Side-chain edits in a nanobody against a DUF5655 domain-containing protein

The target was a DUF5655 domain-containing protein from Eubacteriales.

Target sequence: MTDDELLFFDSMPQMLPIYEAFCQGLADRGLAFTAKVSRTQISLRNRYVFAAVSLPWRKVKGWPEEYLLVSLGLSYHKESPRVAVATEPYPNRWTHHILLTTSKEVDAELLDWTEEAYRFALIK

Starting nanobody, numbered sequentially rather than by an antibody scheme: QLQLVESGGGLVQAGGSLRLSCTASGSVDTQGWFRQGPGKEREFVAVIKVSDASTYYVDSVKGRFTISRDNAKNTLYLQMNSLKSEDTAVYYCAASEQPFSRMAYWGKGTRVTVSS

Predicted starting complex, target first:
């Protein structure tokens, strides 16, 4: 965990364990990546950016006050009650937003979806 | 407030070429081109991500259009070759400040007319 990654969570340090679990889950699957910290998100990249995490920026009706937002890029619309928002900003490119409130939600399903996005980024 | 200024539009005969430019006033991560033809809805043309240089095109322009950036000038380009009458549209530059974010910033557009 870099100093920049730690500083990203200064405003909501209770979300850091969720991010750590997410990164450890990817590492446990042998998925090598680099993290780039910006003011508003941490992006994860192999050849290309395959995922990003962010903290609440504004209030959204129906969303919890505190969460880690995981964003995944796929070529299709993955349907699941866990996907809070999915958008297709351009054809065959779907962004999926998943809200995590506990580290236990970093489970095999989420990691499977993230690995799918990881593999998609390698070939796109 | 991030501002995007397009230029390079004009009148060109079918089969011809044009190069569009879009200068951004601040930091961007994802930039793209959208277009709106007469009486039609706005449609996606091409996108580039600054962070990894990946590109993506709508099928109808693949092989004819090339999106690129000059990072030193903070300028997005669209090279349009083999233009067809159906390419006639107002072309808009769009941007987002980070990956996986919506295209929140839009230019005023530059008009391209392809005559047959």
């Amino acid at each position: 965990m870099t100093d920049d990654e730690l500083l990203f969570f200064d405003s909501m340090p209770q979300m850091l364990p969720i991010y750590e679990a997410f990164c450890q889950g990817l590492a446990d699957r042998g998925l090598a990546f680099t993290a780039k910290v910006s003011r508003t998100q941490i992006s994860l990249r192999n050849r290309y950016v395959f995922a990003a995490v962010s903290l609440p920026w504004r209030k959204v009706k129906g969303w919890p006050e505190e969460y880690l937002l995981v964003s995944l890029g796929l070529s299709y619309h993955k349907e699941s009650p866990r996907v809070a928002v999915a958008t297709e900003p351009y054809p065959n490119r779907w962004t999926h937003h998943i809200l995590l409130t506990t580290s236990k939600e970093v489970d095999a399903e989420l990691l499977d979806w993230t690995e799918e996005a990881y593999r998609f980024a390698l070939i796109k | 407030q991030l501002q995007l200024v397009e230029s390079g539009g004009g009148l060109v005969q079918a089969g011809g070429s044009l190069r569009l430019s879009c200068t951004a006033s601040g930091s961007v991560d994802t930039q793209g081109w959208f277009r709106q033809g007469p009486g039609k809805e706005r449609e996606f043309v091409a996108v580039i991500k600054v962070s990894d240089a990946s590109t993506y095109y709508v099928d109808s322009v693949k092989g004819r259009f090339t999106i690129s950036r000059d990072n030193a000038k903070n300028t997005l380009y669209l090279q349009m070759n083999s233009l067809k009458s159906e390419d006639t549209a107002v072309y808009y530059c769009a941007a987002s400040e980070q990956p996986f974010s919506r295209m929140a910033y839009w230019g005023k557009g530059t008009r391209v007319t392809v005559s047959s």

Every structure described here, and every gain, loss or lack of change in binding, was a computational estimate rather than a measurement.

Mutant 1. The edit F100N put a small amide in place of an aromatic ring in the binder's CDR3 loop. In the starting design, which served as the current lead, F100 lay against target residues V49, F50, A51, A52, S71, G73 and T95. Relative to the current lead, F100N was predicted to bind far worse. The mutant could not be placed reliably on the target. The small side chains on these target strands probably left a hollow that a phenyl ring filled well and a short, polar asparagine did not.

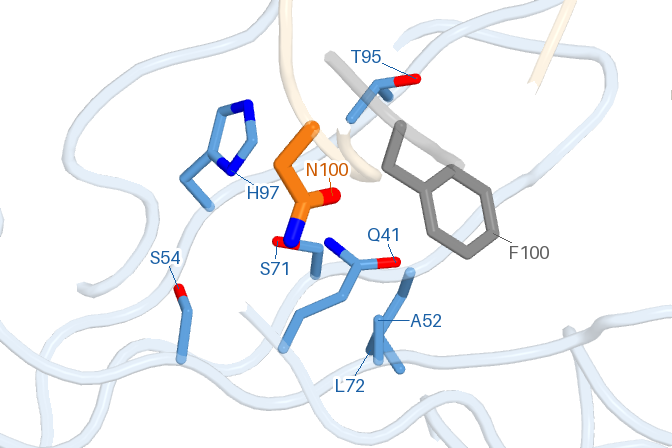
F100N laid onto the lead's pose near target A52, S71 and T95, with the old side chain gray, the new one orange and target residues blue. In every panel, a dashed line is a polar contact in that particular model; the text goes by what most predictions agree on, which may be fewer bonds.

Mutant 2. S51G removed the side chain of a CDR2 serine that had a backbone hydrogen bond with target R45. Computed engagement of the target persisted essentially unchanged, and the edit was not kept. G51 only grazed R45, and binder K49 no longer sat near the like charge of target K124. Either the hydrogen bond was worth little, or reduced repulsion offset its loss.

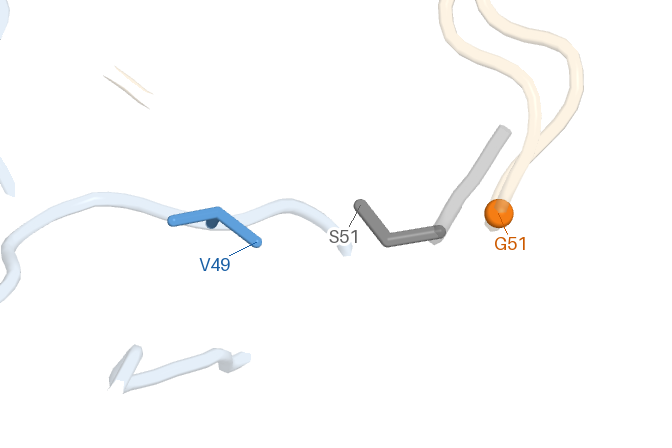
S51G beside target V49.

Mutant 3. Q31M exchanged a polar side chain for a nonpolar one at a CDR1 position that had no lasting contact with the target. Introducing Q31M kept the predicted affinity about where it was, so the current lead stood. M31 made no stable contact either, which probably explained why the change in chemistry mattered so little.

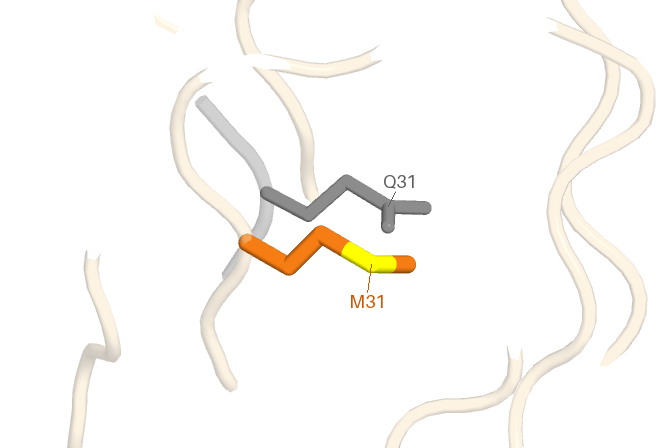
Q31M, with no target residue near enough to be drawn.

Mutant 4. Y56W enlarged an aromatic residue at the far end of CDR2. The tyrosine had rested against target loop residues Y90, P91 and R93 and formed a hydrogen bond to the backbone of P91. Against the current lead, Y56W was expected to bind worse, and it was dropped. Its position on the target was uncertain. Tryptophan lacked the hydroxyl that presumably made the hydrogen bond, and its broader rings may have fitted the loop less well.

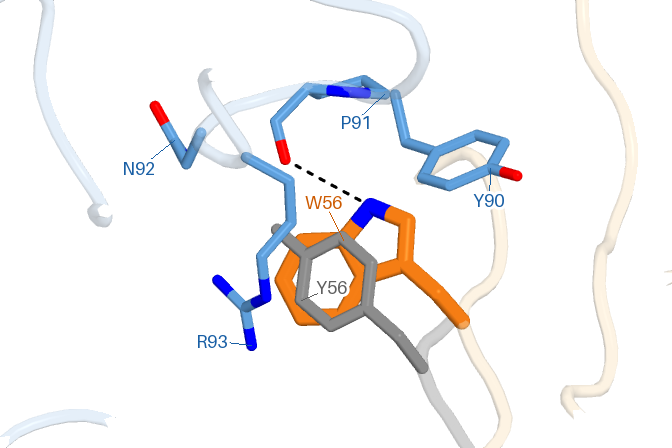
Y56W with target Y90, P91, N92 and R93.

Mutant 5. D52T replaced a CDR2 aspartate that touched target Y48 and hydrogen-bonded to the backbone of target V49. Modelled engagement of the target waned, and D52 was retained. No dependable binding geometry emerged. A carboxylate was well suited to accepting a hydrogen bond from a backbone amide, and the neutral, branched threonine probably could not reproduce that arrangement.

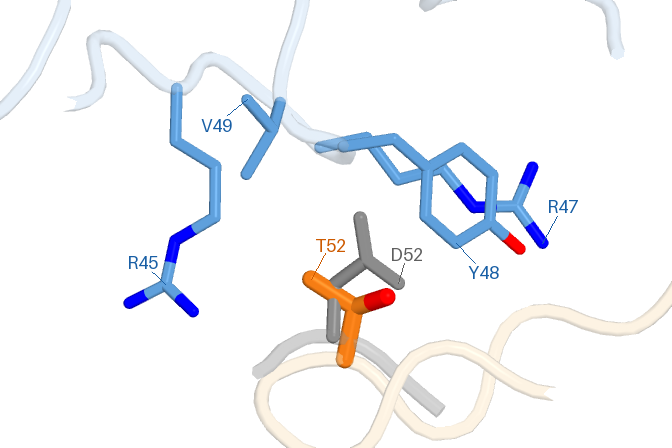
D52T laid onto the lead's pose, with target R45, R47, Y48 and V49.

Mutant 6. F100V placed a small hydrophobic residue where the CDR3 ring had covered the target patch around A51, G73 and T95. Introducing F100V sharply lowered the predicted affinity, and the edit was discarded. The modelled complex was too uncertain for new contacts to be assigned. Hydrophobic character alone was apparently not enough, since valine had neither the reach nor the flat face of phenylalanine.

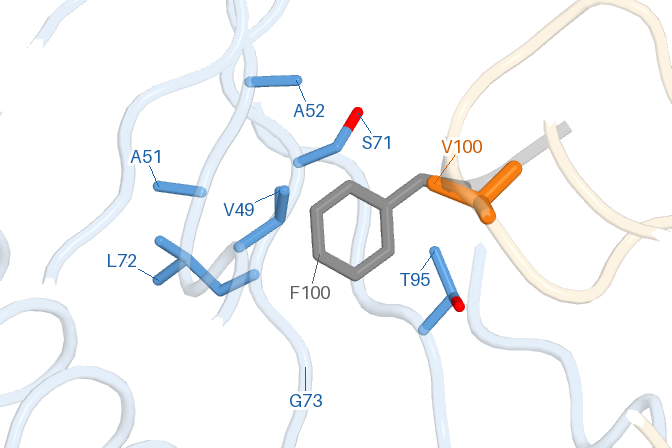
F100V superimposed on the lead's pose, among target V49, A51, A52, G73 and T95.

Mutant 7. V47M lengthened a binder side chain at the start of CDR2, where valine had sat against target Y90. Relative to the current lead, V47M was predicted to bind far worse, so valine stayed. The mutant had no well-defined placement. The space beside Y90 may have been tight, so that a longer side chain held the target loop away from the binder.

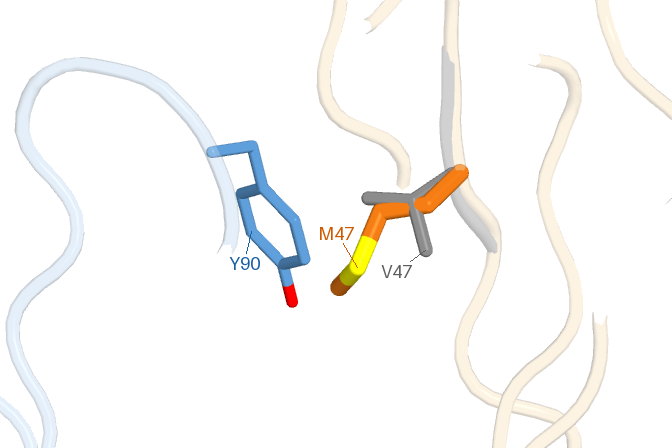
V47M laid onto the lead's pose, next to target Y90.

Mutant 8. D52K reversed the charge of the aspartate that met target Y48 and the backbone of target V49. Computed engagement of the target fell steeply, and the current lead was unchanged. The new contacts could not be established. Lysine could not accept the backbone hydrogen bond, and it probably brought a positive charge close to target R45 and R47, which would explain a larger loss than with neutral threonine.

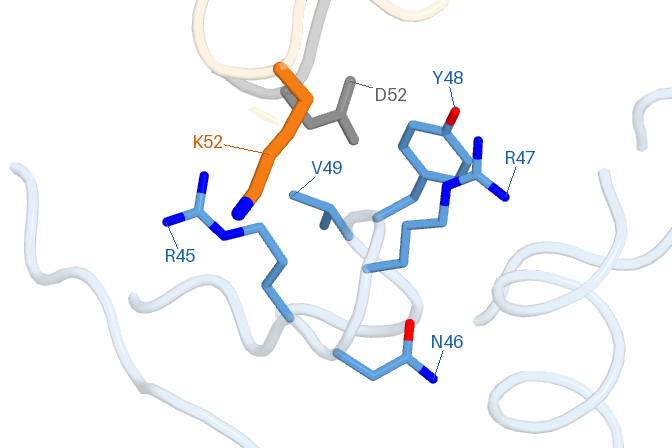
D52K overlaid on the lead's pose, with target R45, N46, R47, Y48 and V49.

Mutant 9. D52R put arginine in place of the same aspartate, the partner of target Y48 and V49. Introducing D52R greatly lowered the expected affinity, and it was not carried forward. Again there was no trustworthy model of the complex. Arginine could in principle have stacked on a tyrosine, but it shared lysine's length and charge. Together, the edits here suggested a need for a short, negatively charged hydrogen-bond acceptor.

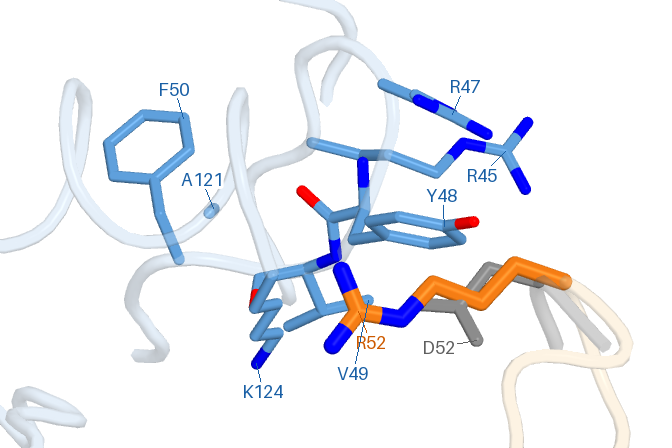
D52R laid onto the lead's pose, near target R45, R47, Y48, V49 and K124.

Mutant 10. F100Y added a hydroxyl to the ring that lay on target V49 and the strand surface around A51 and S71. Compared with the current lead, F100Y was predicted to bind far worse and was set aside. How it sat on the target remained unresolved. The site probably offered neither room nor a good hydrogen-bond partner for a polar group at the ring's tip.

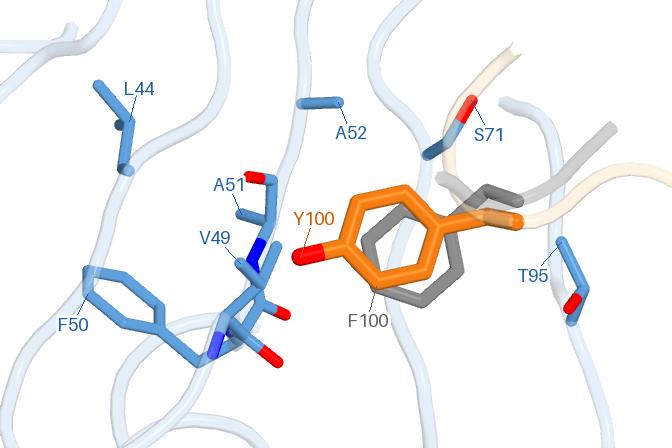
F100Y superimposed on the lead's pose, with target L44, V49, A51, A52, S71 and T95.

Mutant 11. Q98R changed a CDR3 glutamine that hydrogen-bonded to target T40 and leaned on target Q41. Modelled engagement of the target stayed about the same, and Q98 remained in the current lead. R98 touched both T40 and Q41 but lacked the hydrogen bond. That bond may have contributed little, or packing by the longer side chain may have made up for it.

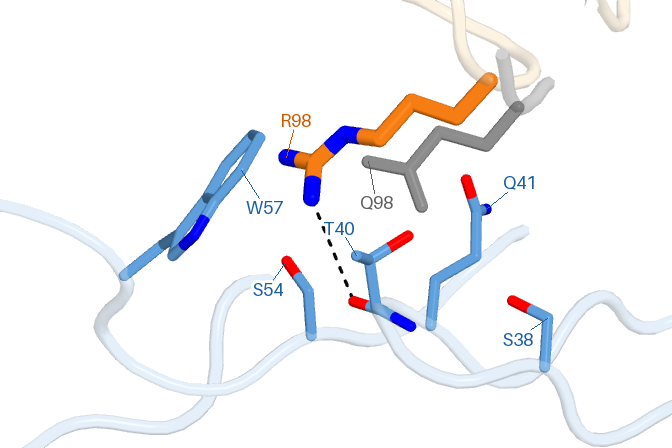
Q98R with target S38, T40, Q41 and W57.

Mutant 12. V47L added one carbon to the binder valine that contacted target Y90. Introducing V47L lowered the predicted affinity by a large margin, and the edit was rejected. No convincing bound arrangement was found. Leucine and methionine were both hydrophobic and both longer than valine, so their shared result pointed to a strict limit on size or shape.

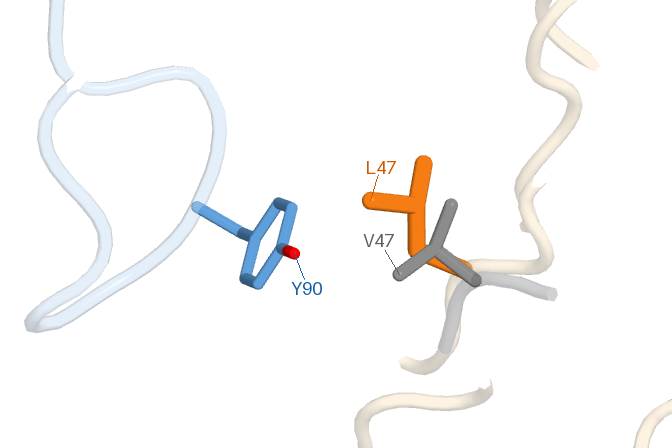
V47L beside target Y90.

Mutant 13. K49R swapped one positive residue for another in CDR2, where the lysine had sat near the like charge of target K124. Relative to the current lead, K49R was predicted to bind better, and this mutant became the current lead. R49 was still close to K124, but it now also packed against target V49. The longer side chain, with its flat guanidinium group, probably helped by adding contact, since the pairing of like charges remained.

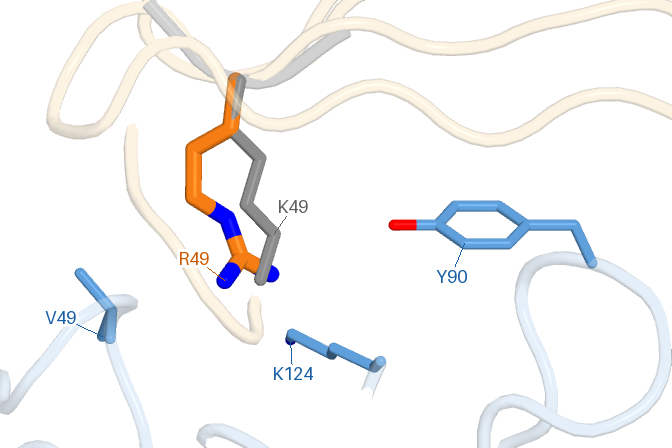
K49R with target V49, Y90 and K124.

Mutant 14. F100Y was made again, now alongside R49. In this lead, F100 touched its earlier partners and also target L72. Computed engagement of the target dropped sharply, and phenylalanine was kept. Once more the mutant could not be positioned with confidence. The repeated result suggested that the poor fit of the hydroxyl was a local matter that K49R did not relieve.

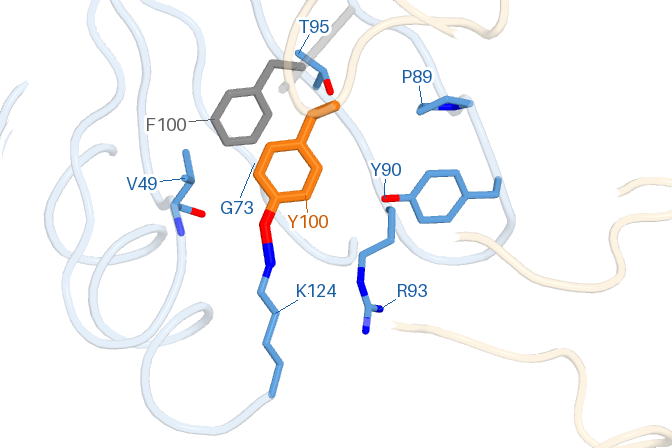
F100Y in the R49 background, with target V49, G73, Y90, R93 and T95.

Mutant 15. M103S put a small polar residue in place of a CDR3 methionine that, in the current lead, rested on target Y90. Introducing M103S lowered the predicted affinity, so methionine stayed. S103 had no persistent target contact. Binder R102 gained a contact with target H97, but binder R49 lost its packing on target V49, and binder F100 no longer reached target A52. Methionine may therefore have both covered Y90 and helped to seat other parts of the interface.

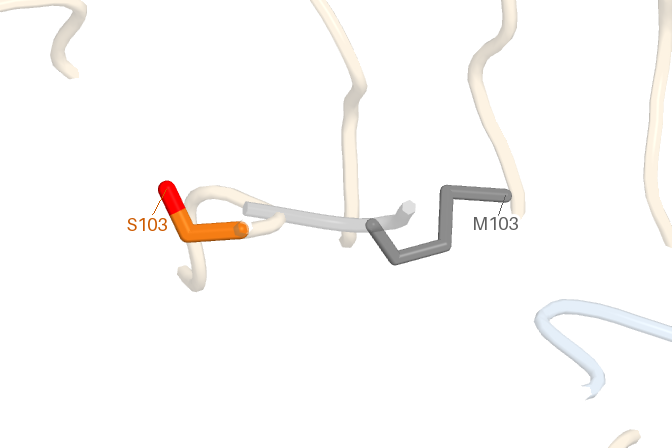
M103S, with the earlier binder laid onto the new pose and no target residue close enough to be drawn.

Mutant 16. S54E placed a longer, acidic side chain at a binder CDR2 position where serine had touched target Y48. Relative to the current lead, S54E was predicted to bind far better, and the edit was kept. E54 preserved the contact with Y48, and it also reached target K124 and formed a salt bridge with it. This charge pair was the likely source of the gain, and it may also have eased the repulsion between K124 and binder R49.

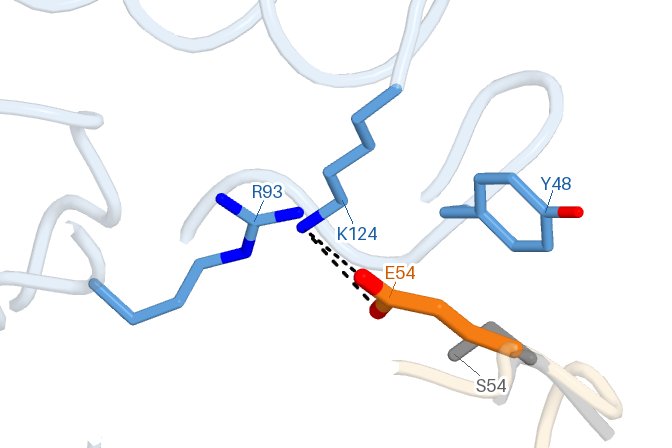
S54E with target Y48, R93 and K124.

The best design overall carried K49R and S54E. It was predicted to bind far better than the starting nanobody, although its interface was modelled with only moderate confidence.

Final sequence: QLQLVESGGGLVQAGGSLRLSCTASGSVDTQGWFRQGPGKEREFVAVIRVSDAETYYVDSVKGRFTISRDNAKNTLYLQMNSLKSEDTAVYYCAASEQPFSRMAYWGKGTRVTVSS

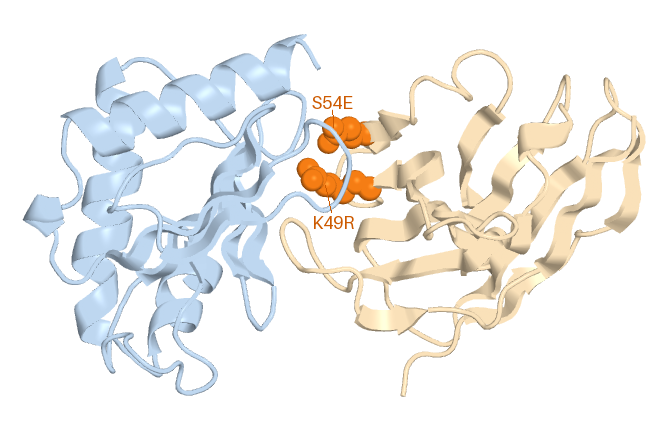
The whole final complex, with the target pale blue, the binder pale orange and the side chains changed by K49R and S54E as orange spheres.

Overall, the predictions favored closely fitted hydrophobic contacts in two places. The target's strand surface around A51, G73 and T95 called for phenylalanine at binder position 100. The target loop around Y90 favored a compact valine at 47, methionine at 103 and a tyrosine at 56 that could hydrogen-bond to the backbone of target P91. Binder F34 and F44 also lay against this loop in the final model, but neither was varied.

Along the target's basic stretch from R45 to V49, and at nearby K124, the predictions favored aspartate at binder position 52, glutamate at 54 and arginine at 49. In the final model, both D52 and R49 hydrogen-bonded to the backbone of target V49. Binder positions 31, 51 and 98 each tolerated the one alternative tried. The changes to avoid, by these estimates, were a smaller or hydroxyl-bearing residue at 100, a longer one at 47, tryptophan at 56, serine at 103, and loss of the aspartate at 52, above all to a positive charge.